# Reshaping a nanobody against an alkyl sulfatase C-terminal domain

A surface that mixes exposed hydrophobic side chains with acids and bases poses a double problem: a binder has to cover the oily groups while accommodating the charges beside them. The site studied here, on an alkyl sulfatase C-terminal domain-containing protein from Planctomycetota, was such a surface. All structures and binding changes described here were predicted by computation, not observed in experiments.

Target sequence: MASPAPADFTAILARMIALIDTKLSPVQREKLATAMPSIQWEFPDVDTKLCLAASNDALRVAEPVDHPPFVVRMARSTLEDAAFGRRSLGAAFLAGRIHVRGMNPLRLREFIMLVDPLLESYREAYLESASPPSAPVS

Starting nanobody: QVQLQESGGGLVQAGGSLRLSCAASGSIGELDIMGWYRQAPGKEREFVAAIMSSGLTYYADSVKGRFTISRDNAKNTVYLQMNSLKPEDTAVYYCAVITFLGGLRRYWGQGTQVTVSS

Predicted structure:
Amino acid sequence: MASPAPADFTAILARMIALIDTKLSPVQREKLATAMPSIQWEFPDVDTKLCLAASNDALRVAEPVDHPPFVVRMARSTLEDAAFGRRSLGAAFLAGRIHVRGMNPLRLREFIMLVDPLLESYREAYLESASPPSAPVS
Amino acid sequence: QVQLQESGGGLVQAGGSLRLSCAASGSIGELDIMGWYRQAPGKEREFVAAIMSSGLTYYADSVKGRFTISRDNAKNTVYLQMNSLKPEDTAVYYCAVITFLGGLRRYWGQGTQVTVSS
């Protein structure tokens, strides 16, 4: 019997979004929803896309779209390096490891506010994803 | 190439305490996170607690206030102090390390049995 697949990265991202929602005040959520009611996250190295939909009521997972108004694209390893303190998202952006489309000054302000809750939530979601041993990487 | 050896498990009455230890050895690389997971019979393995090399800790809600995680970086050893134990804490406890060796990797120990009798 083949080993079960490792935890689905999409599942970790979905859990991260739920955890972010628990860390925002109603005012922070409203400001986020106003500035960027959707954020499409793209991870081409693992062929994964996921949309964070923000409203006054909640942050939710939504289906990715072809022409999203706001996109953040990076490798899975770039996100994990930032979440576990190896290289900041700022440093990764300056190094050309993060591509952003649709940024404006309002979105920048609220995106900066989102960064720490996002990274904390990714760490928690990753730790919660207690999967069986992964297949060897060669 | 990471080898983990758990110890400290056993049988204890409800309300009692146990201290688990896990030493990491081998081609360890950079040990960024050490932690504990547990698996009860017929259930999925679940997160218990983790500690980063910085000292930052994480706990599952079910163990907050009862369990304390700590580490000795010089010995590459993580500890789990388990107080106020309950029968639902009965499980095999697995040490885990998370490191960067060509990417983020999680390595598992063989497990140590903790049994809490009522």

Residues are numbered sequentially along each chain, not by an antibody scheme.

At the start, the target's Phe84 was covered by binder residues Ile33 in CDR1, Met52 in CDR2, and Phe100 and Leu104 in CDR3. The target's Tyr126 lay against CDR3, while its Leu127 met the binder's Phe47, Ala50 and Tyr58. Around this hydrophobic patch stood the target's charged Glu80, Arg86, Glu120, Arg123 and Glu124. Each round mutated the current lead, the best design so far, and was judged against it.

## Round 1: Glu30Arg and Leu56Lys

With Glu30Arg in CDR1 and Leu56Lys in CDR2, predicted affinity rose. Neither original residue had touched the target consistently. Lys56 now formed a salt bridge with the target's Glu120, and Arg30 rested against its Arg86 despite their shared positive charge. The salt bridge offered one plausible explanation, but the two mutations were not tested separately. Both were carried forward in the current lead.

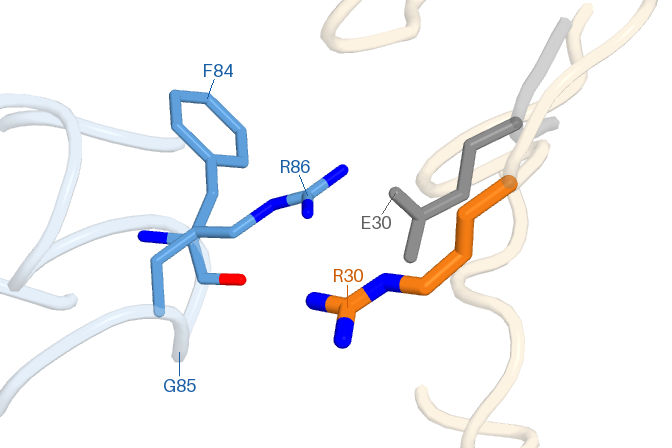
Glu30Arg is shown near target Phe84, Gly85 and Arg86, with the old side chain gray, the new one orange and target residues blue. In every panel, a dashed line is a polar contact in that particular model; the description keeps to bonds found in a majority of the models.

## Round 2: Tyr58Asp

The CDR2 mutation Tyr58Asp scored far below the current lead. Tyrosine had spread across target Glu120, Arg123, Glu124 and Leu127, hydrogen bonding to Glu120 and Arg123. Aspartate paired with Arg123 and still touched Leu127, but it lost the remaining packing, and the binder's Lys56 lost its salt bridge. Placing a carboxylate beside the target's Glu124 was probably costly. Tyr58 stayed.

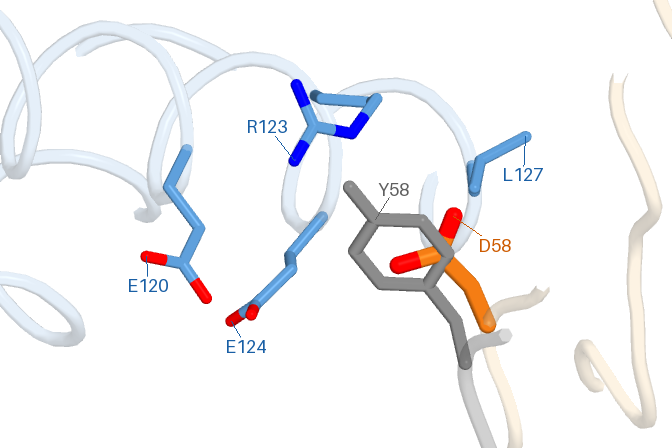
Tyr58Asp is shown with target Glu120, Arg123, Glu124 and Leu127.

## Round 3: Ile98Pro

Ile98Pro, in CDR3, had a strongly negative predicted effect and was dropped. Both side chains lay against the target's Tyr126, so that contact did not explain the result. Farther along the loop, the binder's Leu104 parted from target Phe84. Proline restricts the backbone and lacks an amide hydrogen, so it may have distorted CDR3.

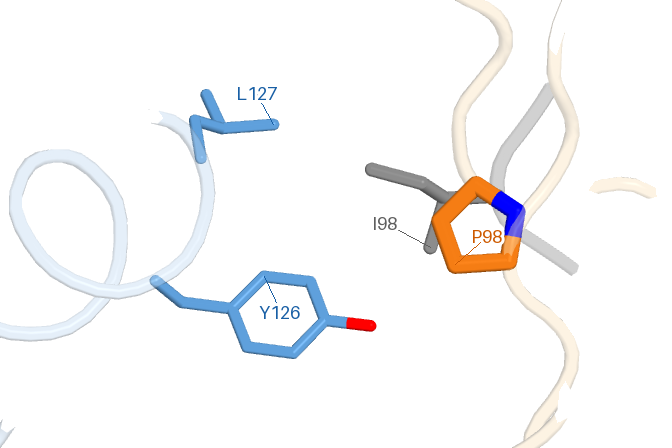
Ile98Pro appears beside target Tyr126 and Leu127.

## Round 4: Arg30Glu and Tyr58Phe

When Arg30Glu was combined with Tyr58Phe, predicted affinity fell sharply. Lacking the hydroxyl, Phe58 made no hydrogen bonds to target Glu120 or Arg123 and retained only the packing with Arg123 and Leu127. The binder's Lys56 lost its salt bridge, and Glu30 only grazed target Arg86 despite their opposite charges. Either mutation could have been responsible, and neither was kept.

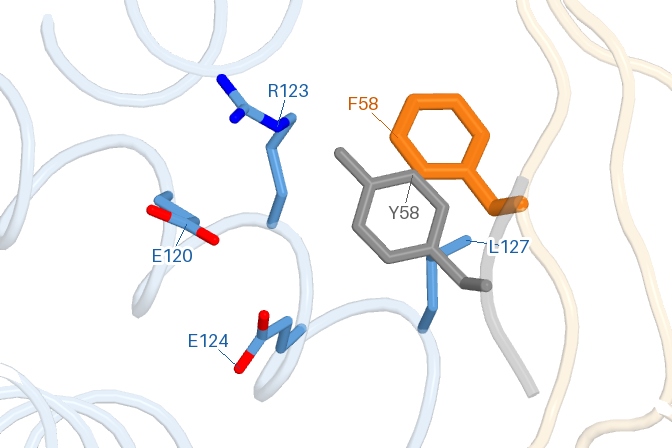
Tyr58Phe is drawn among target Glu120, Arg123, Glu124 and Leu127.

## Round 5: Leu101Arg and Leu104Glu

The CDR3 pair Leu101Arg and Leu104Glu scored above the current lead and replaced it. Leu101 had made no lasting contact, and Arg101 merely brushed target Arg86. Leu104 had touched target Glu80, Phe84 and Tyr126, whereas Glu104 packed against Tyr126 and hydrogen bonded to it, though close to the negatively charged Glu80.

Meanwhile, the binder's Phe100 exchanged target Arg86 for Glu80 and Tyr126, and Met52 regained contact with target Phe84. This repacking and the new hydrogen bond may have outweighed the repulsion.

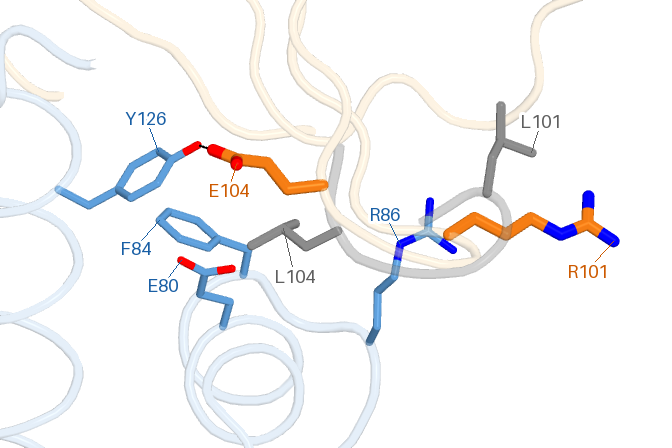
Leu104Glu and Leu101Arg are shown with target Glu80, Phe84, Arg86 and Tyr126.

## Round 6: Arg30Asp and Arg106Tyr

Arg30Asp with Arg106Tyr gave a large fall in predicted affinity. Asp30 gave up the contact with target Arg86. In CDR3, Tyr106 hydrogen bonded to target Tyr126, which arginine had only skimmed, while the binder's Phe100 swapped target Glu80 for Arg86. The new bond apparently did not compensate for the other changes, and both arginines remained.

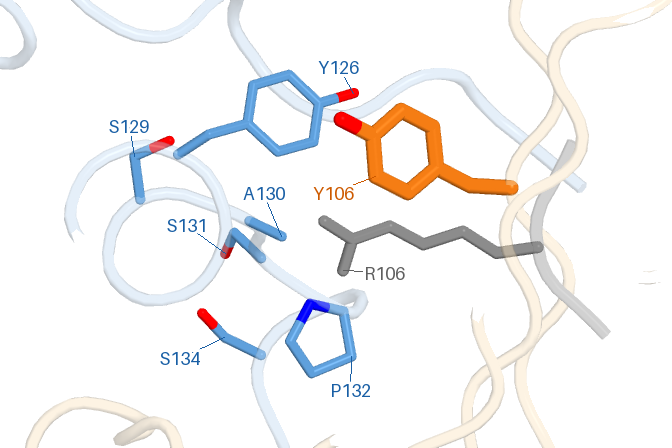
Arg106Tyr appears with target Tyr126, Ser129, Ala130, Ser131, Pro132 and Ser134.

## Round 7: Ala50Val and Phe100Lys

The predicted effect of Ala50Val and Phe100Lys was strongly negative. In CDR2, Val50 touched target Leu127 as alanine had. Lys100 traded the ring's packing against target Glu80, Phe84 and Tyr126 for a salt bridge to Glu80, near the target's positive Arg76. The nanobody also shifted, and its Lys56 salt bridge broke. Lost aromatic packing was a likely cause, though valine's bulk could have contributed. The pair was discarded.

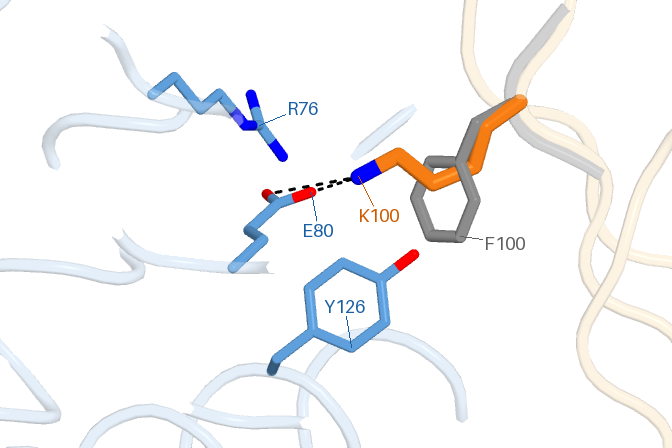
Phe100Lys is shown with target Arg76, Glu80 and Tyr126, with the old binder superimposed on the new pose.

## Round 8: Tyr58Phe and Arg106Gly

A variant carrying Tyr58Phe and Arg106Gly scored far below the current lead and was set aside. Position 58 again lost its hydrogen bonds to target Glu120 and Arg123, the binder's Lys56 lost its salt bridge, and the nanobody moved on the site. Gly106 scarcely reached target Pro133. Glycine may have loosened CDR3, but its effect could not be separated from that of the missing hydroxyl.

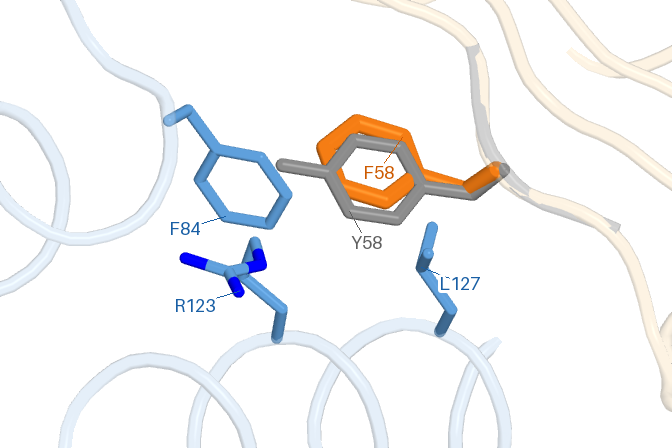
Tyr58Phe is drawn with target Phe84, Arg123 and Leu127, with the old binder overlaid on the new pose.

## Round 9: Met52Ile

Met52Ile alone raised predicted affinity and entered the current lead. Isoleucine lay against target Phe84 just as methionine had, and the binder's neighboring Ser53 gained a hydrogen bond to the Phe84 backbone. A compact, less flexible side chain may have seated CDR2 better. The gain came even though binder Asp32 lost a salt bridge to target Arg86, and binder Tyr58 its hydrogen bond to target Arg123.

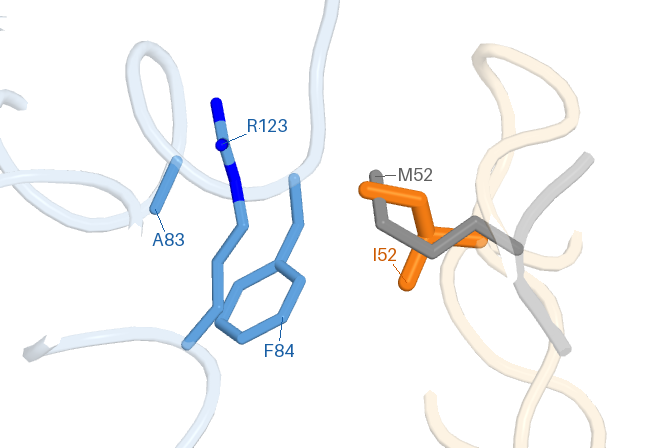
Met52Ile appears beside target Ala83, Phe84 and Arg123.

## Round 10: Tyr107Arg

Tyr107Arg left predicted affinity essentially unchanged. Neither side chain at this CDR3 position made a persistent contact with the target, which probably explained why so different a residue was tolerated. The current lead kept Tyr107.

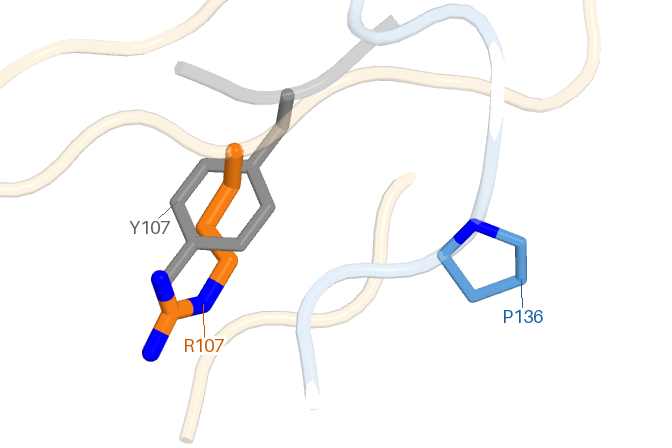
Tyr107Arg is shown with target Pro136.

## Round 11: Asp32Ile and Phe100Ile

Together, Asp32Ile and Phe100Ile had a negative predicted effect. In CDR1, Ile32 made fuller contact with target Phe84 than aspartate had. Ile100, however, lost the packing with target Glu80, Phe84 and Tyr126 and only brushed Arg86. Hydrophobicity alone seemed a poor substitute for the ring's reach and flat face. Neither mutation was retained.

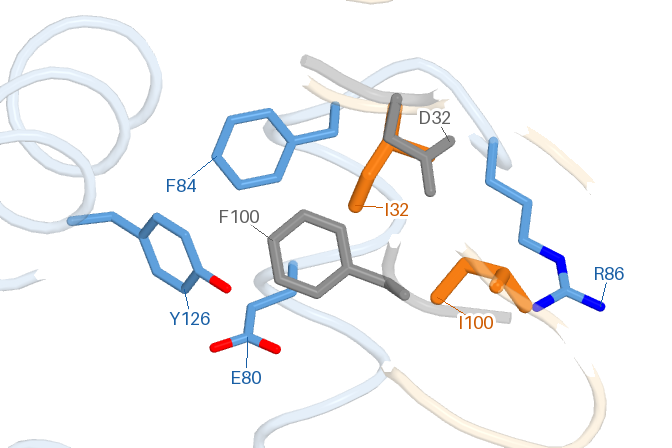
Phe100Ile and Asp32Ile are drawn with target Glu80, Phe84, Arg86 and Tyr126.

## Round 12: Phe100Asn and Arg106Leu

After Phe100Asn and Arg106Leu, predicted affinity fell steeply, and the current lead stood. The mutations removed the ring that bridged target Phe84 and Tyr126, along with an arginine that by now rested on target Pro133. The variant could not be placed reliably on the target, so its contacts offered no explanation.

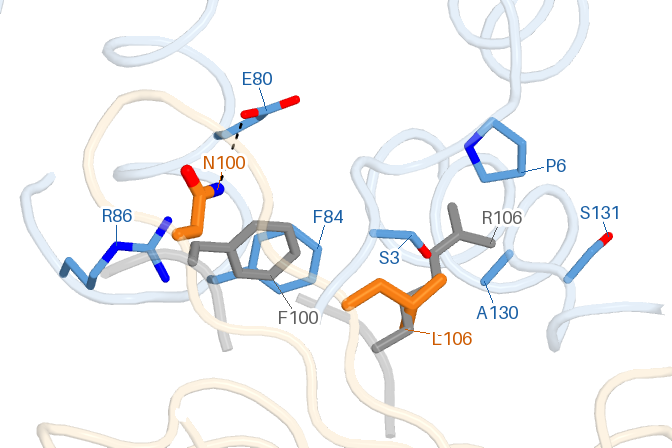
Arg106Leu and Phe100Asn appear with target Ser3, Pro6, Glu80, Phe84, Arg86, Ala130 and Ser131.

## Round 13: Ser53Val and Tyr58Val

Ser53Val with Tyr58Val scored about level with the current lead and was not adopted. Val53 lost the hydrogen bond to the target's Phe84 backbone. Val58 still packed against target Arg123, Glu124 and Leu127, but target Glu120 lost both its hydrogen bond and its salt bridge as binder Lys56 settled against Arg123. These polar links therefore seemed dispensable in this combination, perhaps because enough packing survived.

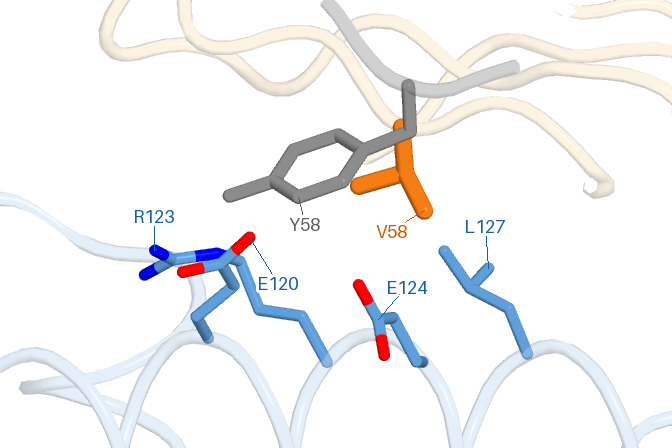
Tyr58Val is shown among target Glu120, Arg123, Glu124 and Leu127.

## Round 14: Ser53Thr and Arg106Lys

The predicted effect of Ser53Thr and Arg106Lys was roughly neutral. Threonine, which also carries a hydroxyl, preserved the hydrogen bond to the target's Phe84 backbone. Lysine kept the positive charge but left target Pro133 for glancing contacts with Tyr126 and Ala130. The similar chemistry probably explained the tie, and the current lead was unchanged.

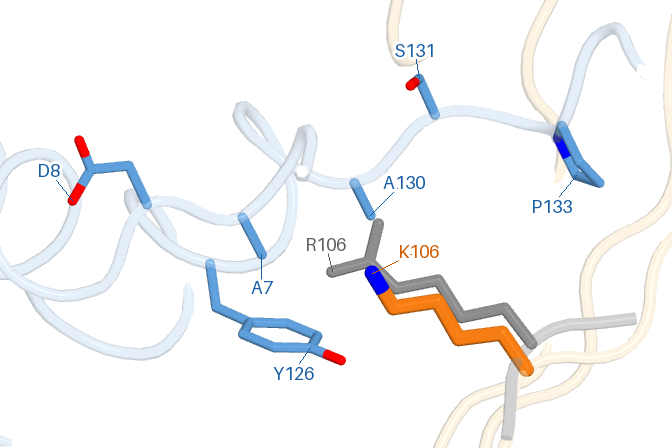
Arg106Lys is drawn with target Ala7, Asp8, Tyr126, Ala130, Ser131 and Pro133.

## Round 15: Arg30Glu and Tyr58Phe

Arg30Glu and Tyr58Phe, now made in the Ile52 design, scored far below it and were rejected. Tyr58 had been hydrogen bonding to target Glu120, whereas Arg30 no longer had a stable partner. That hinted at a role for the hydroxyl, but the charge reversal could have acted at a distance. No dependable binding geometry emerged to settle the question.

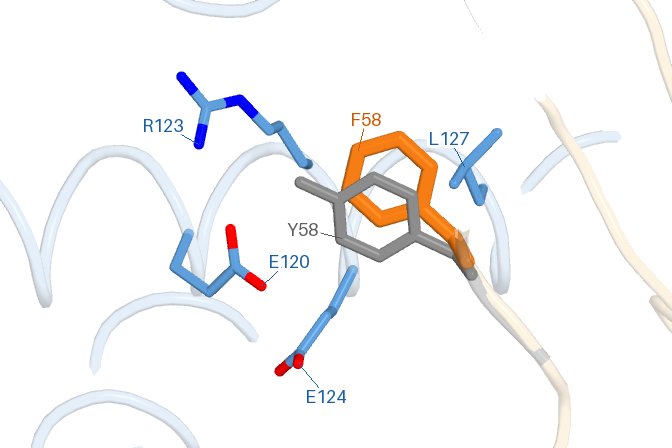
Tyr58Phe appears with target Glu120, Arg123, Glu124 and Leu127, with the variant superimposed on the earlier design's pose.

## Round 16: Arg106Tyr

On its own, Arg106Tyr lowered predicted affinity. Tyrosine replaced the contact with target Pro133 by a hydrogen bond to Tyr126 and packing against Ala130. These contacts did not obviously explain the decline, which may instead have reflected the loss of positive charge. Arg106 stayed.

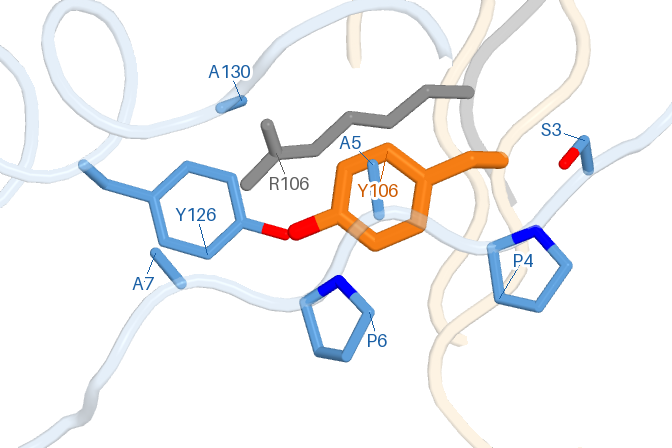
Arg106Tyr is shown with target Ser3, Pro4, Ala5, Pro6, Ala7, Tyr126 and Ala130.

## Round 17: Ile52Phe

Ile52Phe had a strongly negative predicted effect and was not kept. The ring reached beyond target Phe84 to Arg123 and Leu127, but the nanobody changed position. Its Ile33 and Ser53 lost their contacts with Phe84, and its Lys56 salt bridge broke. Phenylalanine was probably too bulky for a space that had accepted methionine and isoleucine.

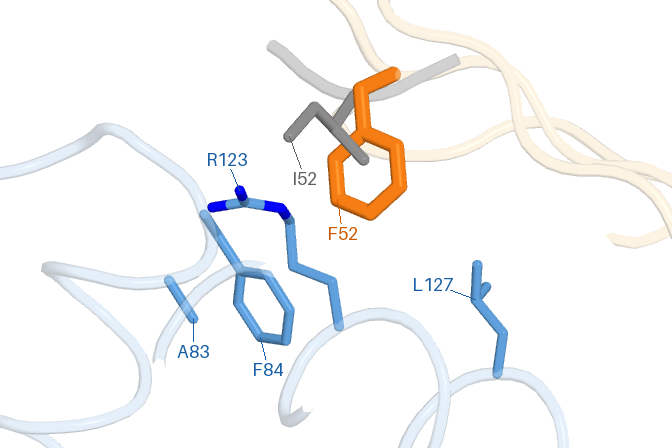
Ile52Phe is drawn beside target Ala83, Phe84, Arg123 and Leu127.

## The final design

The best design came from round 9 and carried Glu30Arg, Met52Ile, Leu56Lys, Leu101Arg and Leu104Glu. It scored far above the starting nanobody, and its interface was predicted with confidence.

Final sequence: QVQLQESGGGLVQAGGSLRLSCAASGSIGRLDIMGWYRQAPGKEREFVAAIISSGKTYYADSVKGRFTISRDNAKNTVYLQMNSLKPEDTAVYYCAVITFRGGERRYWGQGTQVTVSS

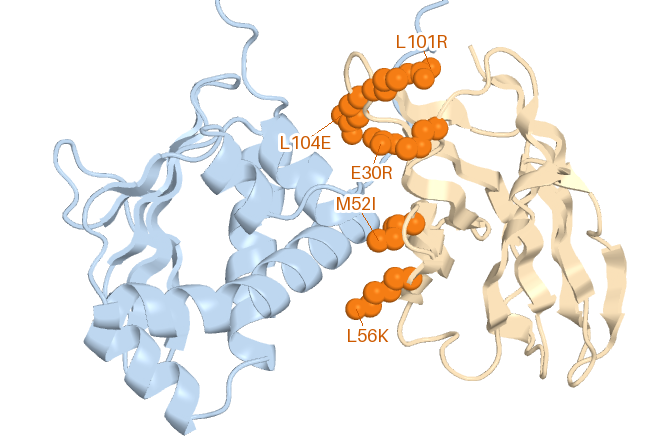
The whole final complex is shown with the target pale blue, the binder pale orange and the side chains that differ from the start as orange spheres.

## What this target wants from a binder

The predictions favored close hydrophobic cover over the target's Phe84, Tyr126 and Leu127, supplied by the binder's Ile33, Phe47, Ala50, Ile52, Ile98 and Phe100. Position 52 did best with a compact, branched side chain. Position 100 appeared to need its aromatic ring, although every replacement came with a second mutation.

At the rim, the favored binder offered Lys56 and Tyr58 to target Glu120, a hydroxyl at 53 to the target's Phe84 backbone, and Glu104 to target Tyr126. Some of these links were negotiable, since valines at 53 and 58 were tolerated together. The best-scoring designs also kept positive residues at binder positions 30 and 106.

The clearest things to avoid in the binder were phenylalanine at 52, aspartate at 58, proline at 98 and tyrosine at 106, each of which lowered predicted affinity alone. An acid at 30 and phenylalanine at 58 also fared badly, but were tested only in paired mutations. Overall, the predictions favored preserving the fit over the hydrophobic patch, and a new salt bridge or hydrogen bond did not guarantee a gain.